# Substitutions in an antibody Fv against an ABM domain-containing protein

The target was an ABM domain-containing protein from Gammaproteobacteria: MSNNTLSIIAVLKAKTGQRDNLKSALQALIVPTRKEDGCLDYALFQLQETPDVFYVRESWKGQEALDAHIALPHFQAFVEQMDSLLAEPLQLIRLTAVEP

The starting Fv, with its heavy (H:) and light (L:) chains each numbered sequentially, was: VH: EVQLVQSGAEVKKPGSSVKVSCKASGYTTNVVYISWVRQAPGQGLEWMGEIYLWNDSTYYAQKFQGRVTITADESTSTAYMELSSLRSEDTAVYYCARRPLYNFFLEYWGQGTLVTVSS VL: NFMLTQPHSVSESPGKTVTISCTRSSGSIDGQSVQWYQQRPGSAPTTVIYRNNKLASGVPDRFSGSIDSSSNSASLTISGLKTEDEADYYCQSYDASGRALVFGGGTKLTVL

Folding the sequences together gives this model.
């Protein structure tokens, strides 16, 4: 039923002193990303105990939707900033939905 | 340091297949593509396709659709490109190259594998 | 689907500056980033410029990349030419609609 749906968490860790800049850069992605046809869910979280770390909860109609998202100008504008903002490469965690 | 090491040169007859390997080392993530690019003697670079190592999604250039199969074995960090129904025009150096998920440049290149197709 | 057109060859004297063009046939050059690769005879290509104008690690800063929207083209500029710069140079971009990487035809740089 949901096998085509791609559910992921993106993990982003700010460089020392870049926490607020990373937050702002990720916030700028939310509205444009939610408008993409292939986006089913897109929400930003900051970890309470490690506030330099952010999670983005994402759901996509499939891999082609994620591919399209990555090529879009709003995401590529964020890619331009990644080297200055991130302490380490962006990580993706693949999820399987667990149903009742 | 990321390194891509390819299998050795091959001589093949027309109508056969070839499978070239590309072993990656030194990367900390499987959120990357391995692209395959070929170069015929005296010619330019030609993109053949790629595989997303995270989930094995594959994409092929239209010219090669139906003749090329790209696979990966995550346990050995190795990607493979198989080209079938070989012709003399398939004589080329075949390169693998790594592309980050979020970028469209080929950051690290393998040393190339010469495939010669002759009777 | 688009093509990237490069001059077949360029030449220039040591110490001078050369510019290699890369013109996109349809759609805007601004739509996707342009990369540049150097290939010496018998060797694999190596990245010299990525994301239009960023130097790859270890590449001398006499290499630079630029975009000209009005001519729908990208350029690789090499100043202070050295004999070791003699190589083939390829531009490359991404075709989002075709989901494919696209290379230019290549330019042979001769340093006389």
């Amino acid at each position: 039923m949901s096998n085509n749906t791609l559910s992921i968490i993106a993990v982003l860790k700010a460089k020392t002193g870049q926490r607020d800049n990373l937050k702002s850069a990720l916030q700028a992605l939310i509205v444009p990303t939610r408008k993409e046809d292939g986006c089913l869910d897109y929400a930003l979280f900051q970890l309470q105990e490690t506030p330099d770390v952010f999670y983005v909860r994402e759901s996509w109609k499939g891999q082609e939707a994620l591919d399209a998202h990555i090529a879009l100008p709003h995401f590529q504008a964020f890619v331009e900033q990644m080297d200055s903002l991130l302490a380490e490469p962006l990580q993706l965690i693949r999820l399987t939905a667990v149903e009742p | 340091e990321v390194q891509l090491v390819q299998s050795g040169a091959e001589v093949k007859k027309p109508g056969s297949s070839v499978k070239v390997s590309c072993k990656a080392s030194g990367y900390t993530t499987n959120v990357v593509y391995i692209s395959w690019v070929r170069q015929a003697p005296g010619q330019g670079l030609e993109w053949m396709g790629e595989i997303y190592l995270w989930n094995d999604s594959t994409y092929y250039a239209q010219k090669f659709q139906g003749r090329v199969t790209i696979t990966a074995d995550e346990s050995t960090s190795t990607a493979y490109m198989e080209l079938s129904s070989l012709r003399s025009e398939d004589t080329a150096v075949y390169y693998c190259a790594r592309r980050p998920l979020y970028n469209f440049f080929l950051e690290y290149w393998g040393q190339g594998t010469l495939v010669t197709v002759s009777s | 689907n688009f093509m990237l057109t490069q001059p077949h060859s360029v030449s220039e004297s040591p110490g001078k500056t050369v510019t290699i063009s890369c013109t996109r046939s349809s759609g805007s050059i601004d739509g996707q980033s342009v990369q540049w690769y150097q290939q010496r005879p018998g060797s694999a290509p190596t990245t010299v410029i990525y994301r239009n104008n960023k130097l790859a690690s270890g590449v001398p800063d006499r290499f630079s990349g630029s975009i000209d929207s009005s001519s729908n083209s990208a350029s690789l500029t090499i100043s202070g030419l050295k004999t070791e710069d003699e190589a083939d140079y390829y531009c490359q971009s991404y075709d989002a609609s075709g989901r494919a990487l696209v290379f230019g035809g290549g330019t042979k740089l001769t340093v006389l």

All structures and outcomes described here were computed predictions, and none was tested experimentally.

Trial 1. The variant with H:Tyr33Phe and L:Arg51Lys was compared with the starting design, and its binding was predicted to be worse. In CDR-H1, H:Tyr33 had hydrogen-bonded to Asp67 (residues without a prefix belong to the target), whereas phenylalanine, lacking the hydroxyl, made no lasting contact. In CDR-L2, L:Arg51 had hydrogen-bonded to the backbone and side chain of Gln76, lain against Val79 and formed a salt bridge with Glu80. Lysine kept the charge but only grazed Val79 and Glu80, and H:Tyr102 also lost contact with Phe75. Either substitution, or both, could have caused the decline.

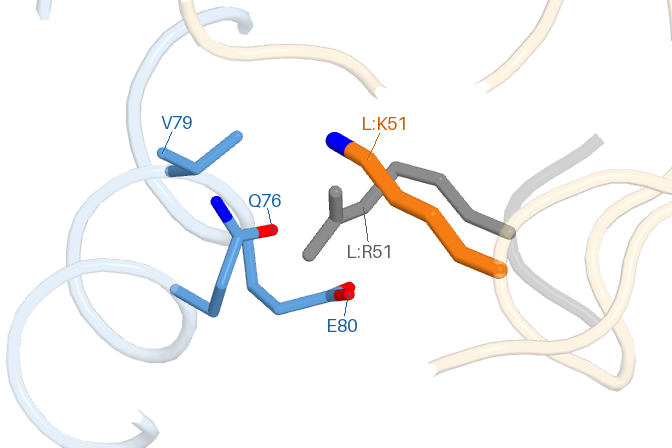
L:Arg51Lys is shown with the old side chain in gray, the new one in orange and target residues Gln76, Val79 and Glu80 in blue. Dashes in these pictures mark polar contacts in a single prediction; the description keeps to bonds found in a majority of the models.

Trial 2. L:Arg99Ile was modelled as probably a worse binder than the starting design. This CDR-L3 arginine had formed a salt bridge with Asp67, which isoleucine scarcely reached. The shorter, branched side chain apparently gave up a charge pair without supplying useful packing in return.

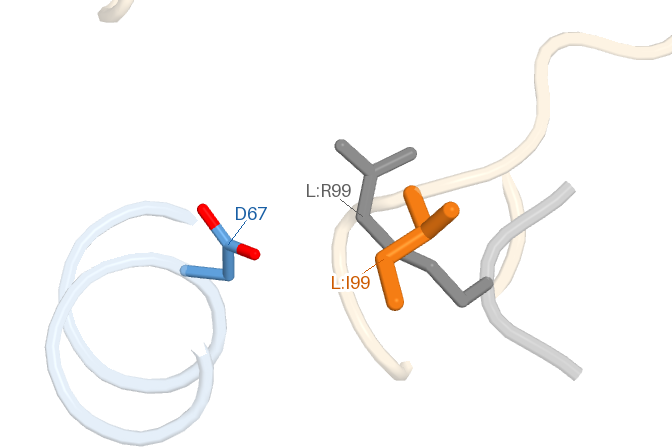
L:Arg99Ile is shown beside target residue Asp67.

Trial 3. For the L:Arg51Tyr variant, binding was expected to be far weaker than that of the starting design. Arginine had engaged Gln76, Val79 and Glu80, but no reliable pose emerged with tyrosine. A rigid, neutral ring plausibly could not reproduce that polar network, although there were no trustworthy new contacts to confirm this.

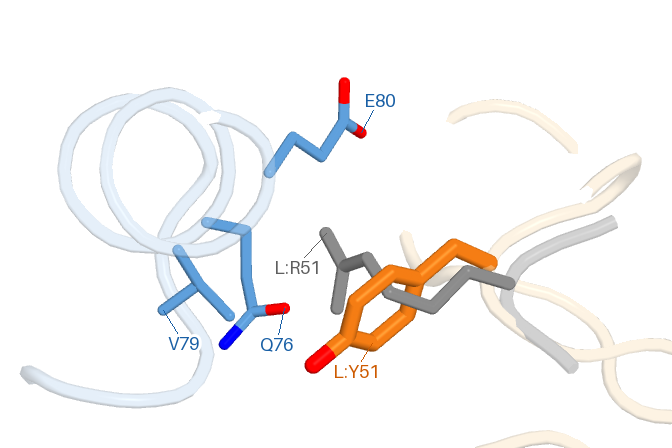
L:Arg51Tyr is shown with target residues Gln76, Val79 and Glu80.

Trial 4. Carrying L:Arg99Phe, the Fv was predicted to bind better than the starting design, and it became the best design so far. The salt bridge to Asp67 gave way to packing against Glu64, Asp67 and Ala68, while H:Tyr59 gained contact with Glu64. Even acidic residues offer nonpolar carbon atoms, and a broad ring seemed to cover this helical surface well enough to repay the lost charge pair, as isoleucine had not.

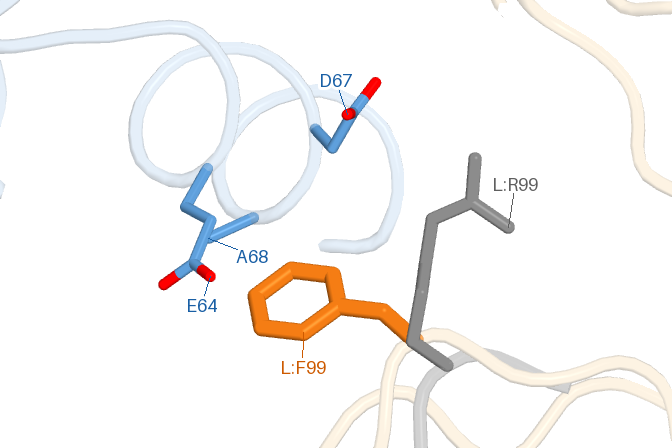
L:Arg99Phe is shown with target residues Glu64, Asp67 and Ala68.

Trial 5. The H:Asn55Glu variant was compared with the best design so far, and its predicted binding was judged equivalent. In CDR-H2, asparagine's hydrogen bond to Gln63 was replaced by a salt bridge with Arg94 and packing against Leu6, Gln63 and Arg94. Meanwhile, H:Leu101 lost contact with Ile70. The gains and losses may have cancelled, and the substitution was not kept.

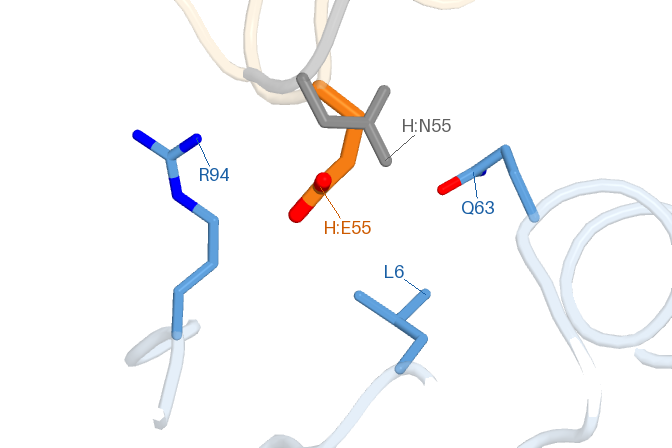
H:Asn55Glu is shown with target residues Leu6, Gln63 and Arg94.

Trial 6. H:Val31Leu together with H:Ser57Thr was modelled as probably a better binder, and both substitutions entered the best design so far. Position H:31, in CDR-H1, rested against Leu92 before and after, just as H:57, in CDR-H2, stayed against Gln63. Each side chain grew by one carbon and may have fitted its existing partner more closely. The unchanged contacts did not explain the gain, however, and neither substitution could be credited alone.

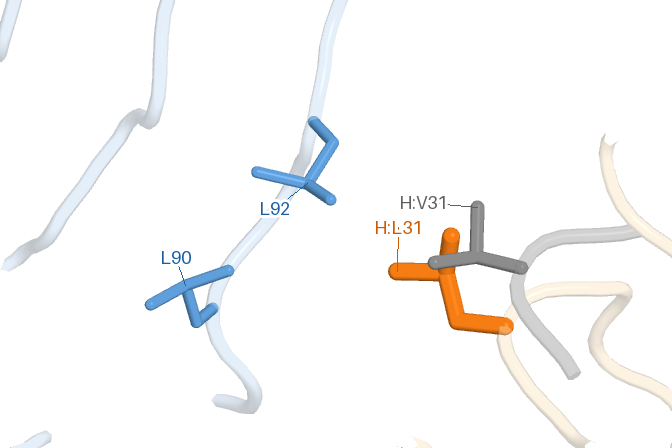
H:Val31Leu is shown with target residues Leu90 and Leu92.

Trial 7. For the L:Arg51His variant, binding was expected to be weaker than that of the best design so far. Histidine only brushed Gln76 and Val79, giving up arginine's hydrogen bonds to Gln76 and its salt bridge with Glu80. Being shorter and mostly uncharged at neutral pH, it probably could not sustain the network that arginine made in this design.

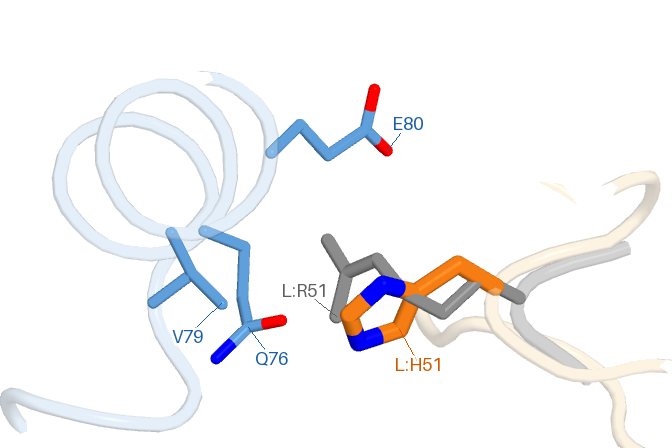
L:Arg51His is shown with target residues Gln76, Val79 and Glu80.

Trial 8. Carrying L:Tyr94Arg, the Fv was predicted to bind far worse than the best design so far. The CDR-L3 tyrosine had packed against Ala71, which arginine hardly met. L:Gln32 also lost its hydrogen bond to the Ala71 backbone and L:Phe99 lost contact with Ala68, although H:Asn55 gained packing against Gln63. A flexible, charged side chain was probably a poor cover for alanine's methyl group, and the ring may also have steadied its neighbours.

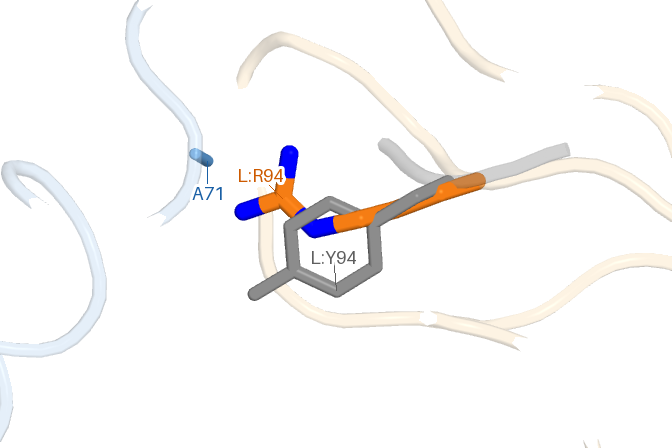
L:Tyr94Arg is shown beside target residue Ala71.

Trial 9. The H:Tyr102Leu variant was set against the best design so far, and its computed binding was about the same. At this CDR-H3 position, leucine preserved the backbone hydrogen bond to Gln76 and the packing against Ile70, Phe75 and Met82. Contact with Val79 disappeared, while H:Phe104 gained contact with Gln76. This hydrophobic patch seemed to accept either an aliphatic or an aromatic partner, and tyrosine was retained.

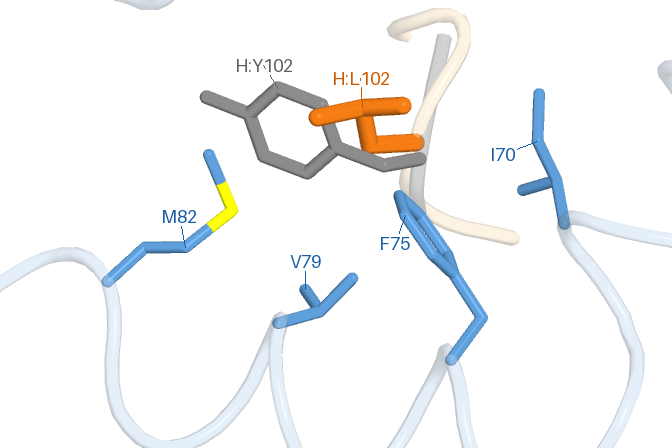
H:Tyr102Leu is shown with target residues Ile70, Phe75, Val79 and Met82.

Trial 10. H:Leu101Phe was modelled as probably a better binder and became the best design so far. In CDR-H3, leucine had contacted only Ile70, whereas phenylalanine reached from that helix residue to Leu90 in a loop and Leu92 in a strand. H:Phe104 also gained contact with Gln76. On the light chain, L:Arg51 lost its hydrogen bond to the Gln76 backbone, and both it and L:Lys54 lost their salt bridges with Glu80. The wider hydrophobic coverage apparently outweighed those polar losses.

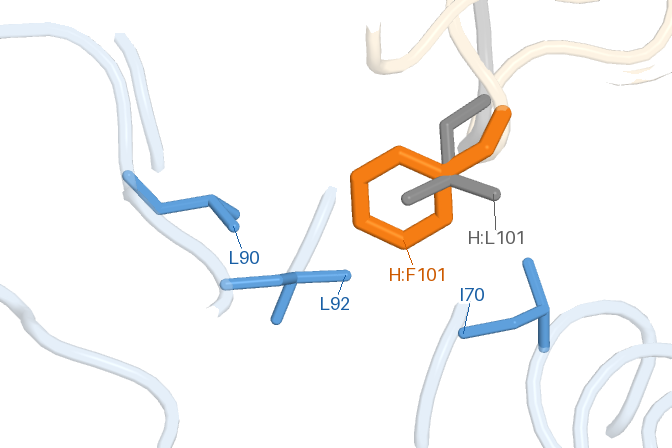
H:Leu101Phe is shown with target residues Ile70, Leu90 and Leu92.

Trial 11. For the L:Gln32Met variant, binding was expected to be on par with that of the best design so far. The CDR-L1 glutamine had hydrogen-bonded to the Ala71 backbone. Methionine, similar in length but unable to donate that bond, packed against Ala71 instead. The exchange appeared to be an even one, and glutamine stayed.

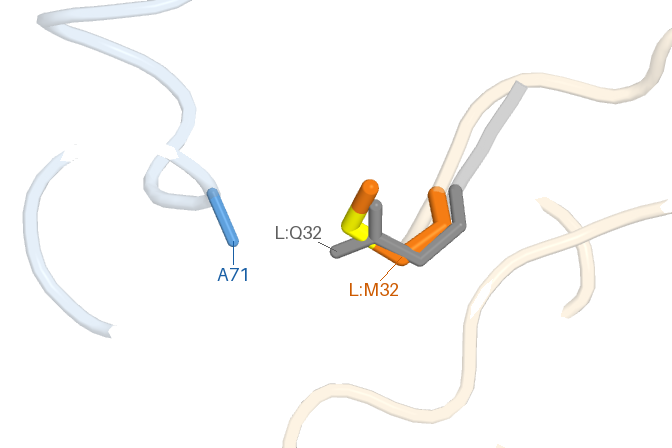
L:Gln32Met is shown beside target residue Ala71.

Trial 12. Carrying H:Trp54Phe, the Fv was predicted to bind much like the best design so far. The CDR-H2 tryptophan had lain across strand residues Leu6, Ile8, Leu92 and Arg94, with a backbone hydrogen bond to Arg94. Phenylalanine kept everything except the Leu6 contact, which suggested that a smaller ring covered the important part of this surface. The substitution was not carried forward.

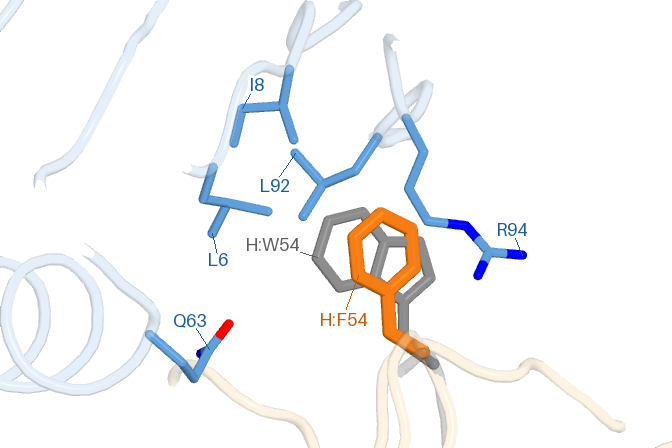
H:Trp54Phe is shown with target residues Leu6, Ile8, Gln63, Leu92 and Arg94.

Trial 13. The H:Leu31Ile variant was compared with the best design so far, and its predicted binding was judged worse. By this stage H:Leu31 contacted both Gln91 and Leu92, whereas isoleucine met only Leu92. The two side chains are isomers, so shape was the likely cause. Like the original valine, isoleucine branches next to the backbone, while leucine carries its bulk farther out.

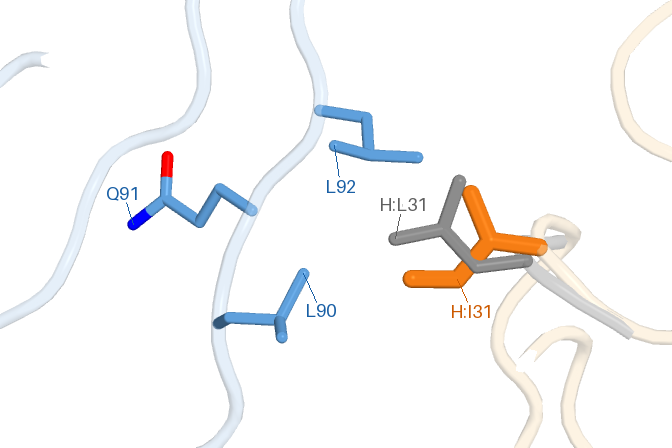
H:Leu31Ile is shown with target residues Leu90, Gln91 and Leu92.

Trial 14. L:Phe99Asn was modelled as probably a worse binder than the best design so far. Phenylalanine had been resting against Glu64 and Asp67, and asparagine only skimmed them. Taken with the arginine and isoleucine results, this suggested that the site rewarded a broad, flat side chain more than polarity or hydrophobicity alone.

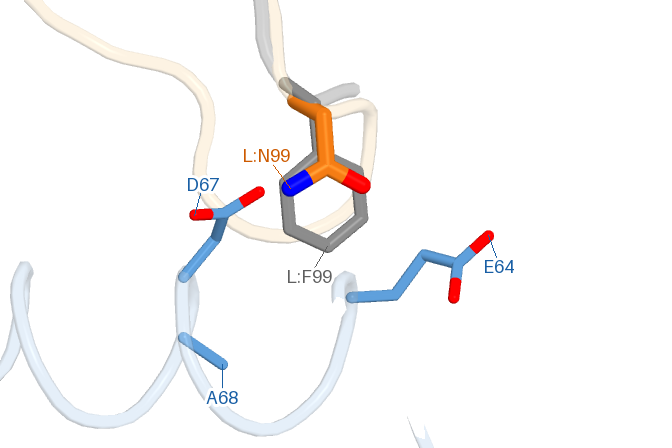
L:Phe99Asn is shown with target residues Glu64, Asp67 and Ala68.

Trial 15. For the L:Tyr94Asn variant, binding was expected to be far weaker than that of the best design so far. Tyrosine's packing against Ala71 dwindled to a marginal contact, and L:Gln32 again lost its hydrogen bond to the Ala71 backbone. A small neutral replacement had now fared like a long charged one, pointing to loss of the tyrosine ring as the likely shared cause.

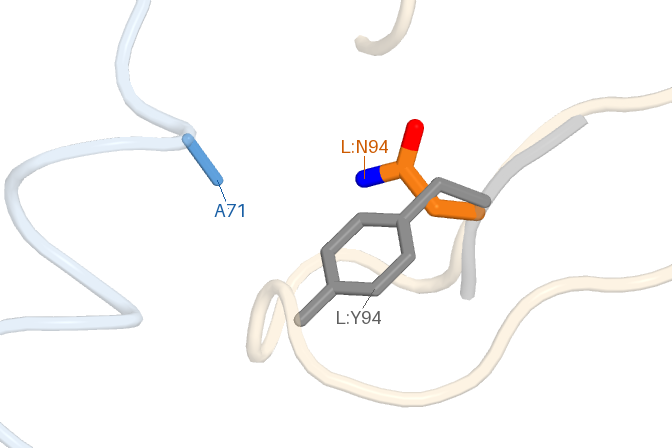
L:Tyr94Asn is shown beside target residue Ala71.

Trial 16. Carrying L:Arg51Val, the Fv was predicted to bind about as well as the best design so far, which remained unchanged. In this background, which included H:Phe101, arginine merely leaned against Glu80, and valine kept a faint contact there. The earlier replacements had removed hydrogen bonds and a salt bridge. With those already gone, there was probably little left to lose.

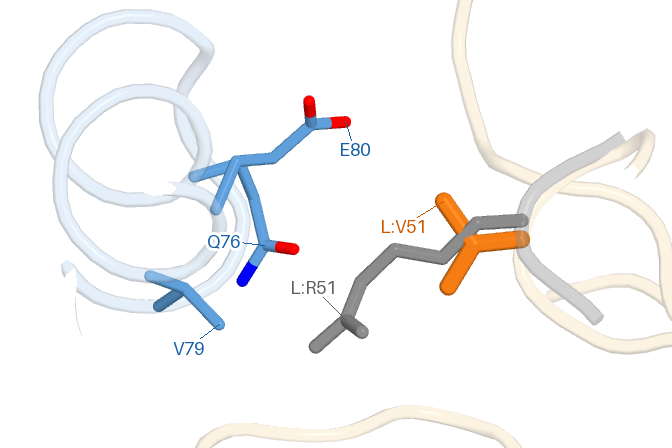
L:Arg51Val is shown with target residues Gln76, Val79 and Glu80.

Trial 17. The H:Asn30Arg variant was weighed against the best design so far, and its computed binding was equivalent. Neither asparagine nor arginine made a persistent target contact from this CDR-H1 position. The added length and charge apparently found no partner, and the substitution was not kept.

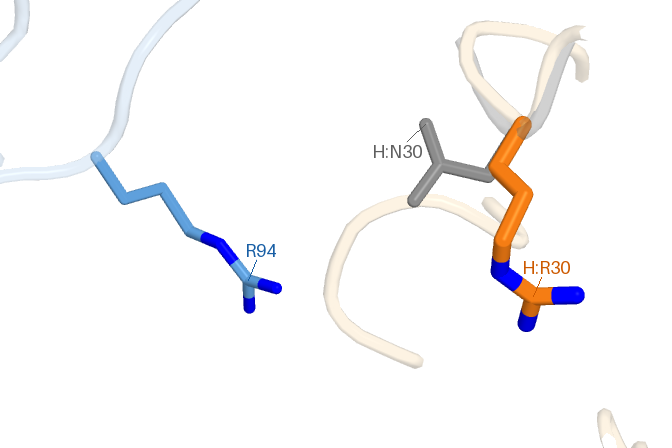
H:Asn30Arg is shown with target residue Arg94.

The best design overall came from trial 10 and carried H:Val31Leu, H:Ser57Thr, H:Leu101Phe and L:Arg99Phe. It was predicted to bind far better than the starting design, with a confidently modelled interface. Its sequence was: VH: EVQLVQSGAEVKKPGSSVKVSCKASGYTTNLVYISWVRQAPGQGLEWMGEIYLWNDTTYYAQKFQGRVTITADESTSTAYMELSSLRSEDTAVYYCARRPFYNFFLEYWGQGTLVTVSS VL: NFMLTQPHSVSESPGKTVTISCTRSSGSIDGQSVQWYQQRPGSAPTTVIYRNNKLASGVPDRFSGSIDSSSNSASLTISGLKTEDEADYYCQSYDASGFALVFGGGTKLTVL

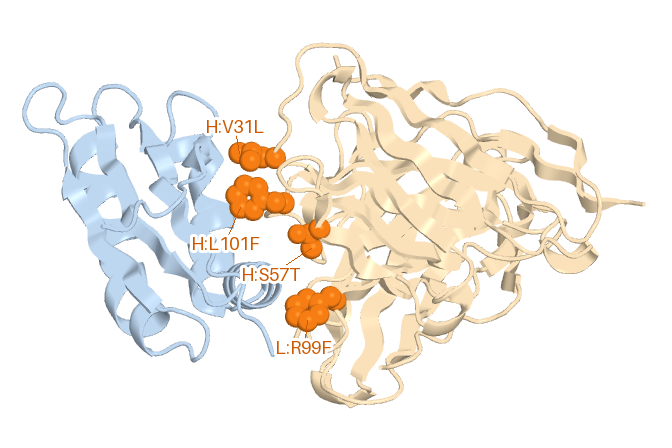
The final complex is shown with the target in pale blue, the Fv in pale orange and the side chains that differ from the start as orange spheres.

Against this target, the predictions favored broad, well-fitted packing, even at the expense of salt bridges. They preferred phenylalanine at H:101, spanning Ile70, Leu90 and Leu92, phenylalanine at L:99 over Glu64 and Asp67, and tyrosine at L:94 against Ala71. Leucine suited H:31, beside Gln91 and Leu92, while threonine at H:57 was favored only as part of a pair with it. There was more latitude at H:54, where tryptophan or phenylalanine covered the strands, and at H:102, where tyrosine or leucine served the patch around Met82. Hydrogen bonds from H:Tyr33, H:Asn55 and H:Tyr59 to the helical surface bearing Gln63 and Asp67 accompanied this packing, although none was shown to be essential alone.

The predictions argued most strongly against replacing L:Tyr94 with arginine or asparagine, and against tyrosine at L:51. They also disfavored isoleucine at H:31 and isoleucine or asparagine at L:99. Arginine was preferred at L:51 while it bonded to Gln76 and Glu80, but valine was tolerated once those bonds had gone, so the side chain needed there appeared to depend on the rest of the interface.